# Shaping a minibinder against proX

The target is the prolyl-tRNA deacylase proX from Megamonas.

Target sequence: MNKAEILQYLTDKHINFIKYEHAPIFSVEEGDKSDLPNHDKVIRNLFLCDAKKKNYYLVSLFVHKQINLKELSAKIPSKRLSFAKQDAMEQMLEVKPGSVTPLAILNNKDKNILMIFDSELQNQTIGMHPMENTATVFMKFEDLYNLLLPHGNEIRILDL

Starting binder sequence: SRREARREKFLMEAREAFLGNEELQEKEARHPKLLGEISRLVLEGFGGASEDPAEVRAARARLRELAKDPEARRMVRAFRRVLRRTRREFLAQ

Predicted complex (target, then binder):
Amino acid sequence: MNKAEILQYLTDKHINFIKYEHAPIFSVEEGDKSDLPNHDKVIRNLFLCDAKKKNYYLVSLFVHKQINLKELSAKIPSKRLSFAKQDAMEQMLEVKPGSVTPLAILNNKDKNILMIFDSELQNQTIGMHPMENTATVFMKFEDLYNLLLPHGNEIRILDL
Amino acid sequence: SRREARREKFLMEAREAFLGNEELQEKEARHPKLLGEISRLVLEGFGGASEDPAEVRAARARLRELAKDPEARRMVRAFRRVLRRTRREFLAQ
């Protein structure tokens, strides 16, 4: 599912969202300086694996929140975490670095990625890329959660 | 122009290399705003994102100031290593 397909999918599922088109955003600073409204409600997404590359995790949190992987591994819990390689990202999620999004879980055919949402996202309208970092869509977290849950990946909400 | 297009291609490849680099991803997780500032300054000071000598000097001066902090210094060094590697690969094409 690419940008056009995910946007149509959201519409077909009757998800209320607001879309903004923009130049590619490559960092939190670029987003903060852009014309994108509500950038403080945009999420960033960490695609992680354990050292043996047996378990994969997609972790979503607000762009300004700080986290380290040691603390995260204790909370899941998991073995030592590292960032997944670009090849795994493109194969499993079908997105490039900088365009990672929880919506990309719909491309995960093996359903072998554990999705983790920061508890701070609850009851918020949050922004995410629709498979490309040239747009941002804002929707209620609960609409996102309910959209993704039937796909079959395990989803957890943790206090990060 | 062809020179401008080639420069823009290099800068895009560098920004993508920064985003795909595991060490920089770990640093971004801990310091998302600072890492973004350093990324911009490295591109302006060393990557050709600015052709204005005053802007280049200002970016380099700001990086030296930030590098007084050891954690920021490690970020600057990591960005510069990735940038140098990207330039070598770009020139070999």

All structures and outcomes here are predictions from a structural model, plausible but untested by experiment.

## The binder's first three helices

Round 1: What happens when the binder has tyrosine in place of Glu28 and histidine in place of Lys33?

Prediction: A large predicted loss. In the parent, the best design so far, Glu28 makes a backbone hydrogen bond to target Arg44, while Lys33 grazes target Asp32. The variant has no reliable placement on the target, and neither mutation can be blamed alone.

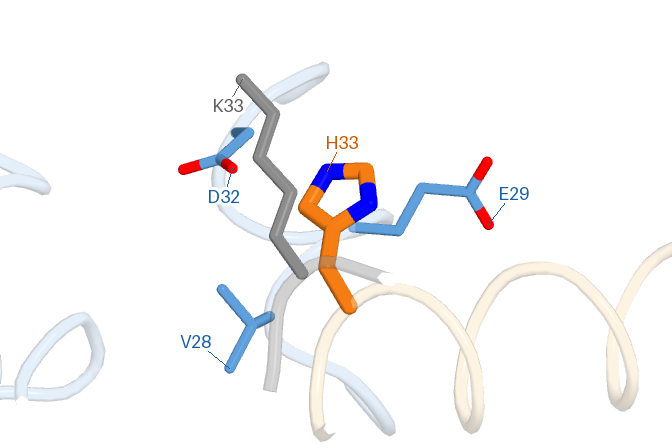
Histidine (orange) in place of binder Lys33 (gray), with target Val28, Glu29 and Asp32 (blue). Here and below, any dashes link polar atoms that lie close in one sampled model; the text goes by what most predictions agree on, which may be fewer bonds.

Round 2: What about glutamine in place of binder Pro32?

Prediction: The variant ranks far lower. Pro32, on helix 3, rests against target Val28, Arg44 and His64, whereas glutamine yields no dependable complex. Proline's compact ring probably supplies both fit and backbone rigidity.

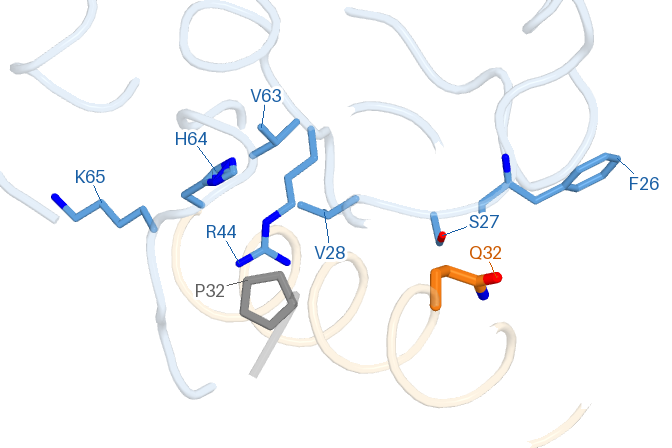
Glutamine in place of binder Pro32, overlaid on the parent's pose near target Val28, Arg44 and His64.

Round 3: How does the binder fare with leucine in place of Arg15 and tyrosine in place of Glu22?

Prediction: Binding is predicted to weaken sharply. The parent's Arg15 lies against target Phe26 and forms a salt bridge with target Glu30, while its Glu22 pairs with target Lys85. Neutral replacements can keep neither bridge, which may explain why no clear binding mode emerges.

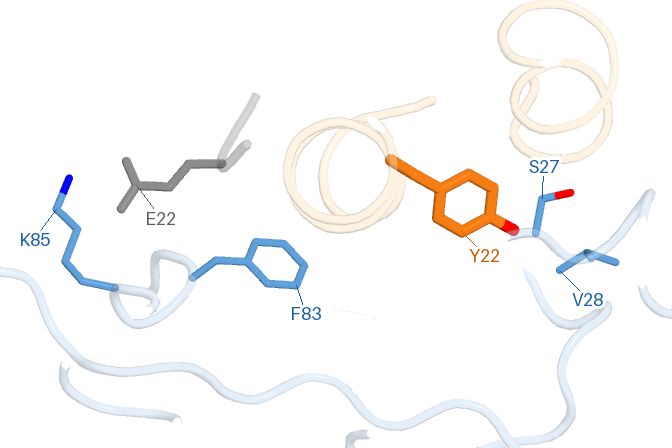
Tyrosine in place of binder Glu22, overlaid on the parent's pose near target Phe83 and Lys85.

Round 4: And with methionine in place of Arg15 and aspartate in place of Glu28?

Prediction: The modelled interaction gets much weaker, and the binder's position becomes uncertain. Methionine lacks the charge to pair with target Glu30, and aspartate shortens the acidic side chain near target Arg44. Either could matter.

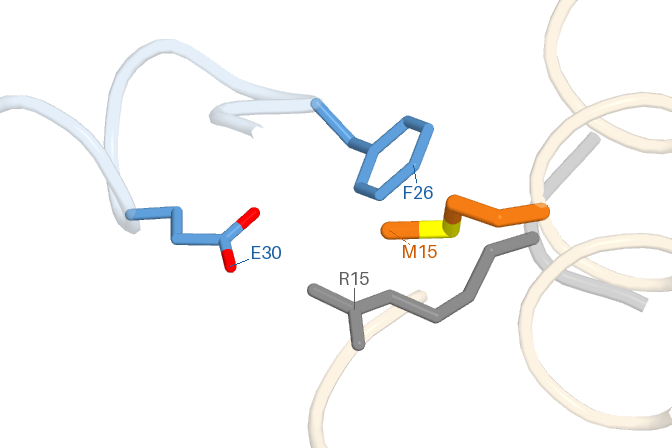
Methionine in place of binder Arg15, with target Phe26 and Glu30.

Round 5: What follows from methionine in place of Leu19 and arginine in place of Leu91 in the binder?

Prediction: A predicted gain, making this the new parent. On helix 1, Met19 keeps leucine's contacts with target Phe26 and Pro97 but leaves Gly98. Binder Glu16 now meets target Phe26, and binder Pro32 reaches target Gln66. Position 91, on helix 5, has no lasting target contact before or after, so Met19 is the likelier cause, though untested alone.

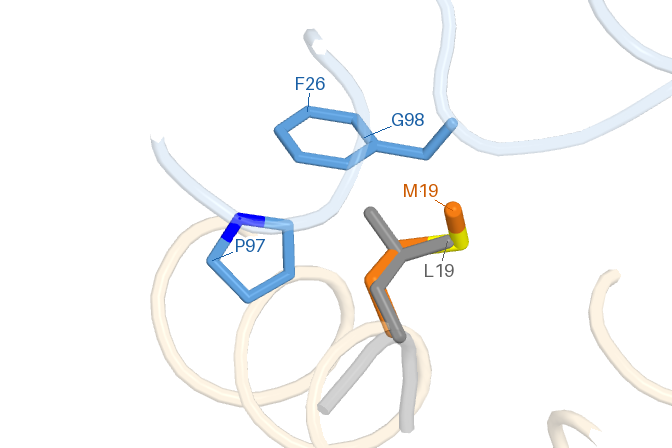
Methionine in place of binder Leu19, with target Phe26, Pro97 and Gly98.

## Where helices 2 and 3 meet

Round 6: What does glutamate in place of binder Pro32 do?

Prediction: It is predicted to impair binding severely, leaving no credible complex. Proline nestles among target Val28, Arg44, His64 and Gln66. A negative charge near that arginine apparently cannot make up for losing the ring.

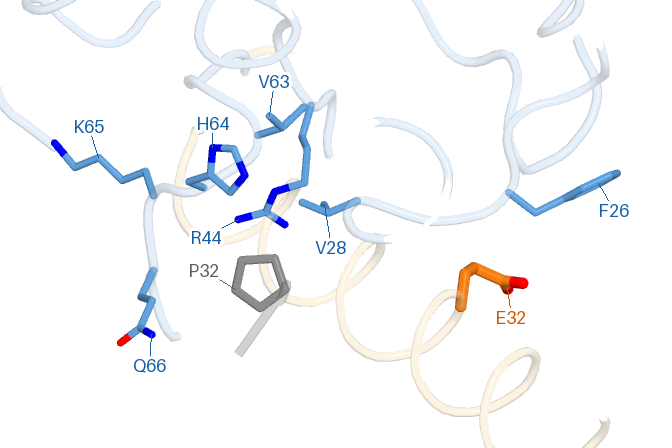
Glutamate in place of binder Pro32, overlaid on the parent's pose near target Arg44, His64 and Gln66.

Round 7: What if the binder takes arginine in place of Glu26 and isoleucine in place of Pro32?

Prediction: The pair ranks far lower and cannot be placed reliably. The parent's Glu26 leans on target Leu69 and Phe83, so both mutations alter contact residues. Rounds 2 and 6 suggest that removing proline could be enough.

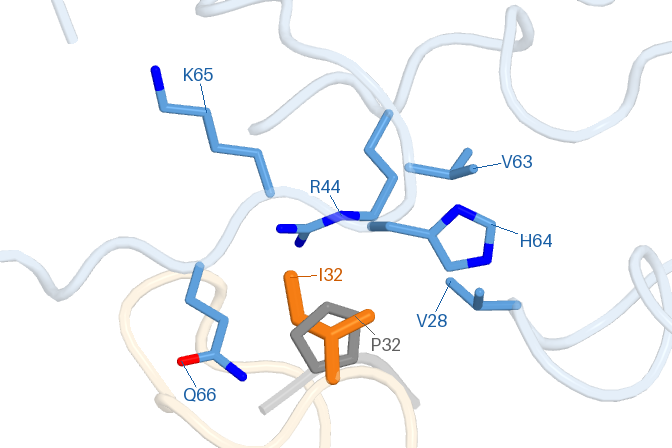
Isoleucine in place of binder Pro32, overlaid on the parent's pose near target Val28, Arg44 and His64.

Round 8: How about isoleucine in place of Gln25 and leucine in place of Glu28, on binder helix 2?

Prediction: A large predicted loss, with no settled binding mode. In the parent, Gln25 sits against target Phe83, and Glu28 brushes target Ser27, Val28 and Arg44. Hydrophobic replacements may suit this partly polar surface poorly.

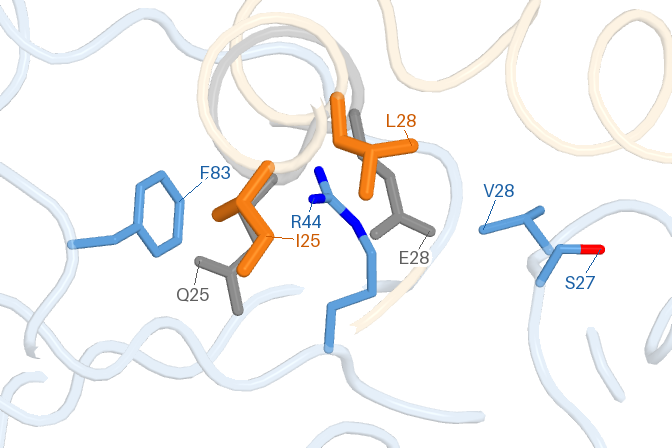
Isoleucine and leucine in place of binder Gln25 and Glu28, overlaid on the parent's pose near target Arg44 and Phe83.

Round 9: What comes of methionine in place of Arg30 and lysine in place of Glu37 in the binder?

Prediction: The ranking is about level, and the parent stays. Met30 preserves the backbone-to-backbone hydrogen bond with target Ile67 and the contact with Asn68. Lys37 keeps a backbone hydrogen bond to target Glu29 and adds packing there, while binder Pro32 loses target Gln66. Reliance on backbone bonds may explain the tolerance.

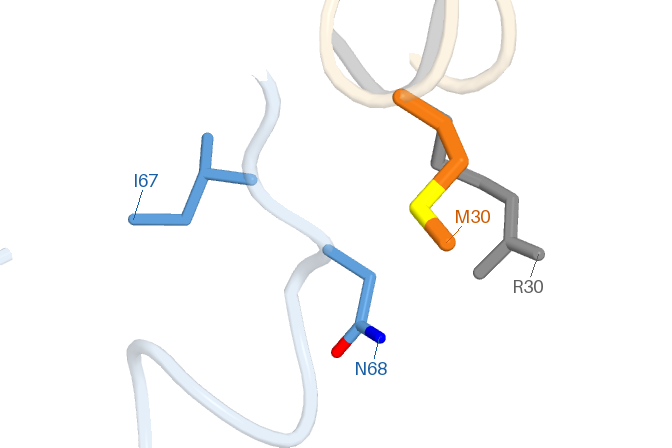
Methionine in place of binder Arg30, with target Ile67 and Asn68.

## Helix 1 and the target's loops

Round 10: What is the effect of alanine in place of binder Met19?

Prediction: It is predicted to strengthen binding and is carried forward. Alanine gives up target Phe26 but still touches Pro97, and binder Arg15 gains a hydrogen bond to the backbone of target Pro24. The smaller side chain may let helix 1 settle more favorably.

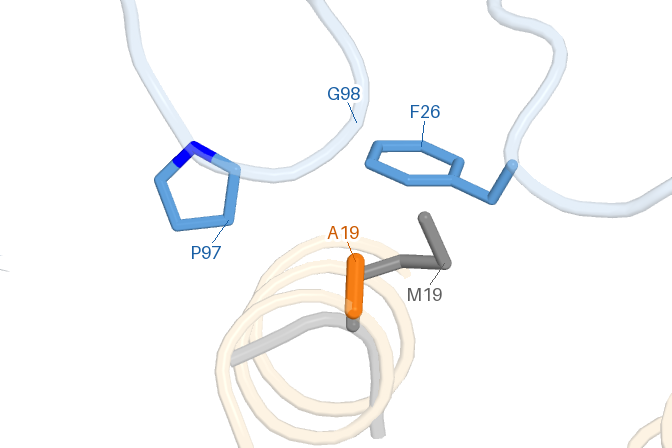
Alanine in place of binder Met19, with target Phe26, Pro97 and Gly98.

Round 11: And isoleucine in place of binder Ala19?

Prediction: The modelled interaction gets weaker. Isoleucine reaches target Phe26 and Gly98 as well as Pro97, but binder Glu26 loses target Leu69. Extra bulk seems to buy local contact at the expense of fit elsewhere.

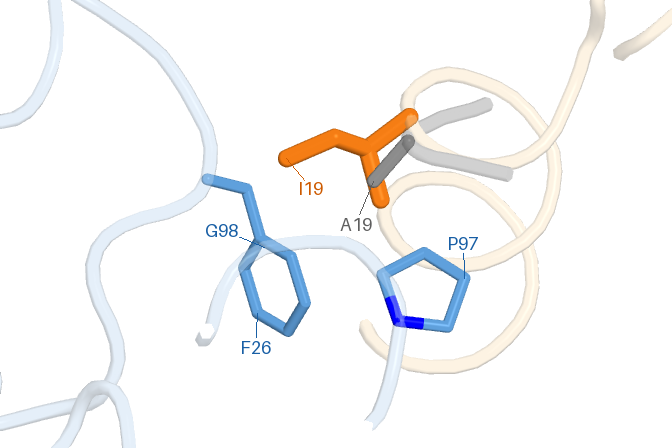
Isoleucine in place of binder Ala19, with target Phe26, Pro97 and Gly98.

Round 12: How does the binder respond to phenylalanine in place of Arg15 and alanine in place of Glu28?

Prediction: It ranks far lower, with no trustworthy placement. Phenylalanine can reproduce neither arginine's hydrogen bond to target Pro24 nor its salt bridge with target Glu30. Binder Glu28 only skims the target in this parent, but its removal may contribute too.

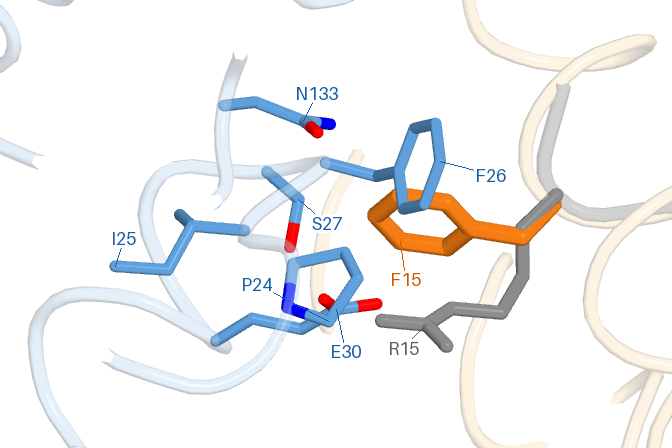
Phenylalanine in place of binder Arg15, overlaid on the parent's pose near target Pro24, Phe26 and Glu30.

## Helix 2 and its neighbors

Round 13: What happens with glutamate in place of binder Arg30?

Prediction: Predicted binding is essentially unchanged, so the parent is retained. The backbone bond to target Ile67 and packing against Asn68 fade to glancing contacts, suggesting that arginine is dispensable here.

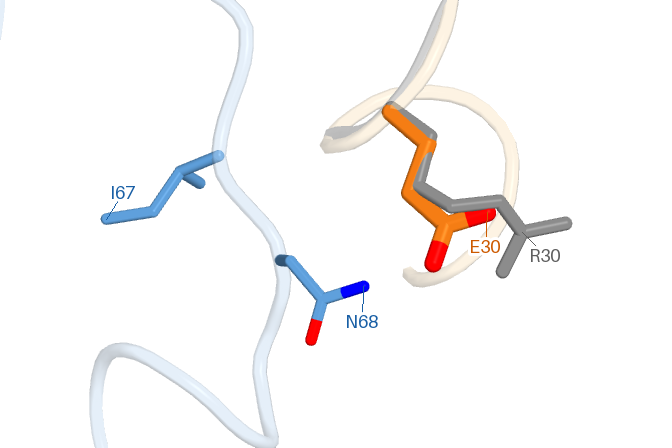
Glutamate in place of binder Arg30, with target Ile67 and Asn68.

Round 14: What do tyrosine in place of Lys27 and serine in place of Leu35 do to the binder?

Prediction: Together they are predicted to improve binding, and both are kept. Neither position holds a steady contact with the target before or after, and binder Glu37 loses its backbone hydrogen bond to target Glu29. The contacts do not explain this gain.

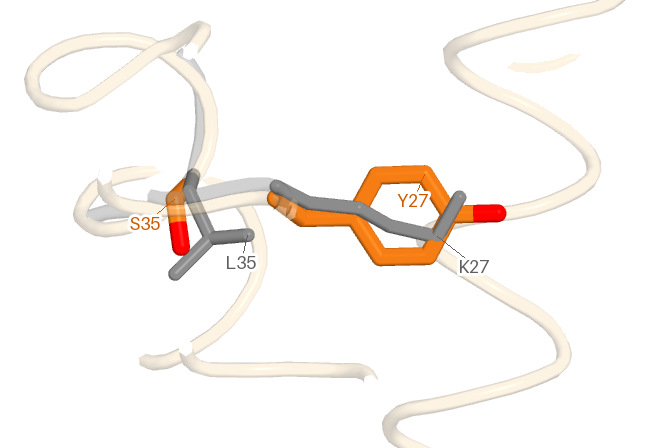
Tyrosine in place of binder Lys27 and serine in place of Leu35, with no target residue near enough to draw.

Round 15: What if the binder carries phenylalanine in place of Glu28 and tyrosine in place of Arg40?

Prediction: The modelled interaction gets much weaker. Phe28 retains the backbone hydrogen bond to target Arg44, but Tyr40 forfeits arginine's packing and salt bridge with target Glu29 and merely grazes target Lys33. Binder Glu22 also loses target Phe83. The broken bridge is a plausible cause, though not isolated.

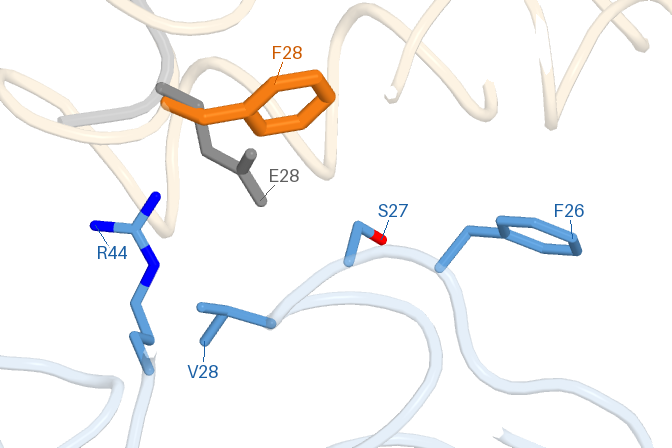
Phenylalanine in place of binder Glu28, with target Phe26, Ser27, Val28 and Arg44.

Round 16: What about aspartate in place of Ala19 and tyrosine in place of Ala29 in the binder?

Prediction: A large predicted loss. Tyr29 presses against target Arg44, Leu46, Ile67 and Phe83, but binder residues 29 and 30 lose their backbone bonds with Ile67, and Arg30 leaves target Asn68. Asp19 touches target Gly98 as well as Pro97, while binder Arg15 loses its bond to target Pro24. Tyrosine may wedge the backbones apart, and aspartate's charge may sit poorly against proline.

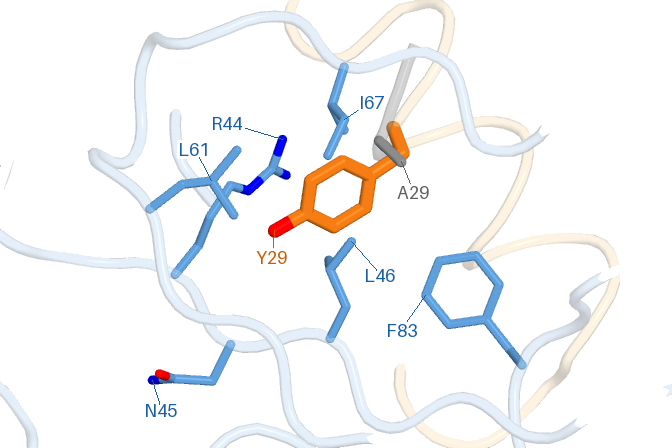
Tyrosine in place of binder Ala29, with target Arg44, Leu46, Ile67 and Phe83.

Round 17: How does the binder fare with leucine in place of Gly20 and aspartate in place of Pro32?

Prediction: Binding is predicted to weaken greatly, and no convincing complex forms. Gly20 lightly touches target Gln86 and Pro97, where leucine might crowd. Losing proline's fit against target Val28, Arg44, His64 and Gln66 could also account for the result.

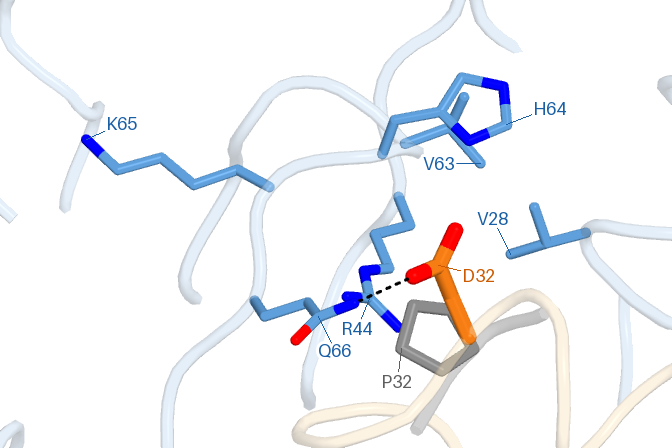
Aspartate in place of binder Pro32, with target Val28, Arg44, His64 and Gln66.

## The whole interface

The best design comes from round 14 and ranks far higher than the start, with a confidently modelled interface. It has alanine in place of Leu19, tyrosine in place of Lys27, serine in place of Leu35 and arginine in place of Leu91.

Final binder sequence: SRREARREKFLMEAREAFAGNEELQEYEARHPKLSGEISRLVLEGFGGASEDPAEVRAARARLRELAKDPEARRMVRAFRRVLRRTRREFRAQ

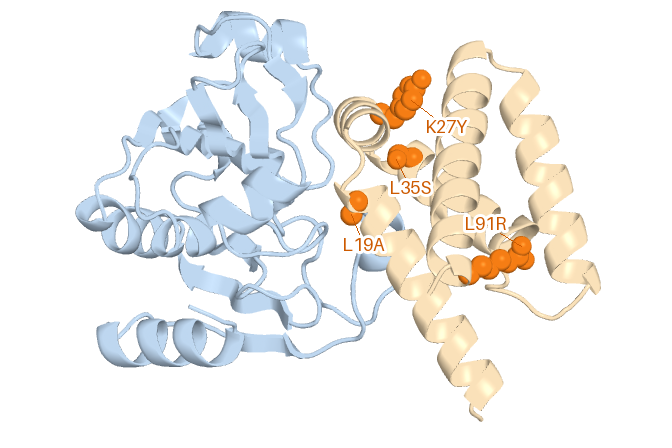
The final complex, with the target pale blue, the binder pale orange and side chains that differ from the start as orange spheres.

What does this target want from a binder?

The predictions favor proline at binder position 32, against target Val28, Arg44, His64 and Gln66, and a small side chain at 19, beside target Pro97. Binder Met12, Arg15 and Glu16 cover target Phe26, while binder Glu22, Gln25 and Glu26 cover target Phe83. The backbone at binder positions 29 and 30 pairs with target Ile67, and 30 tolerates positive, neutral or negative side chains.

On evidence from paired mutations only, the predictions also favor keeping the binder's small Ala29, its Glu28 near target Arg44, and its Arg15 and Arg40 opposite target Glu30 and Glu29, respectively. They argue against replacing Pro32, removing those salt bridges, or adding bulk at 19 or 29, even when the larger side chain touches more of the target.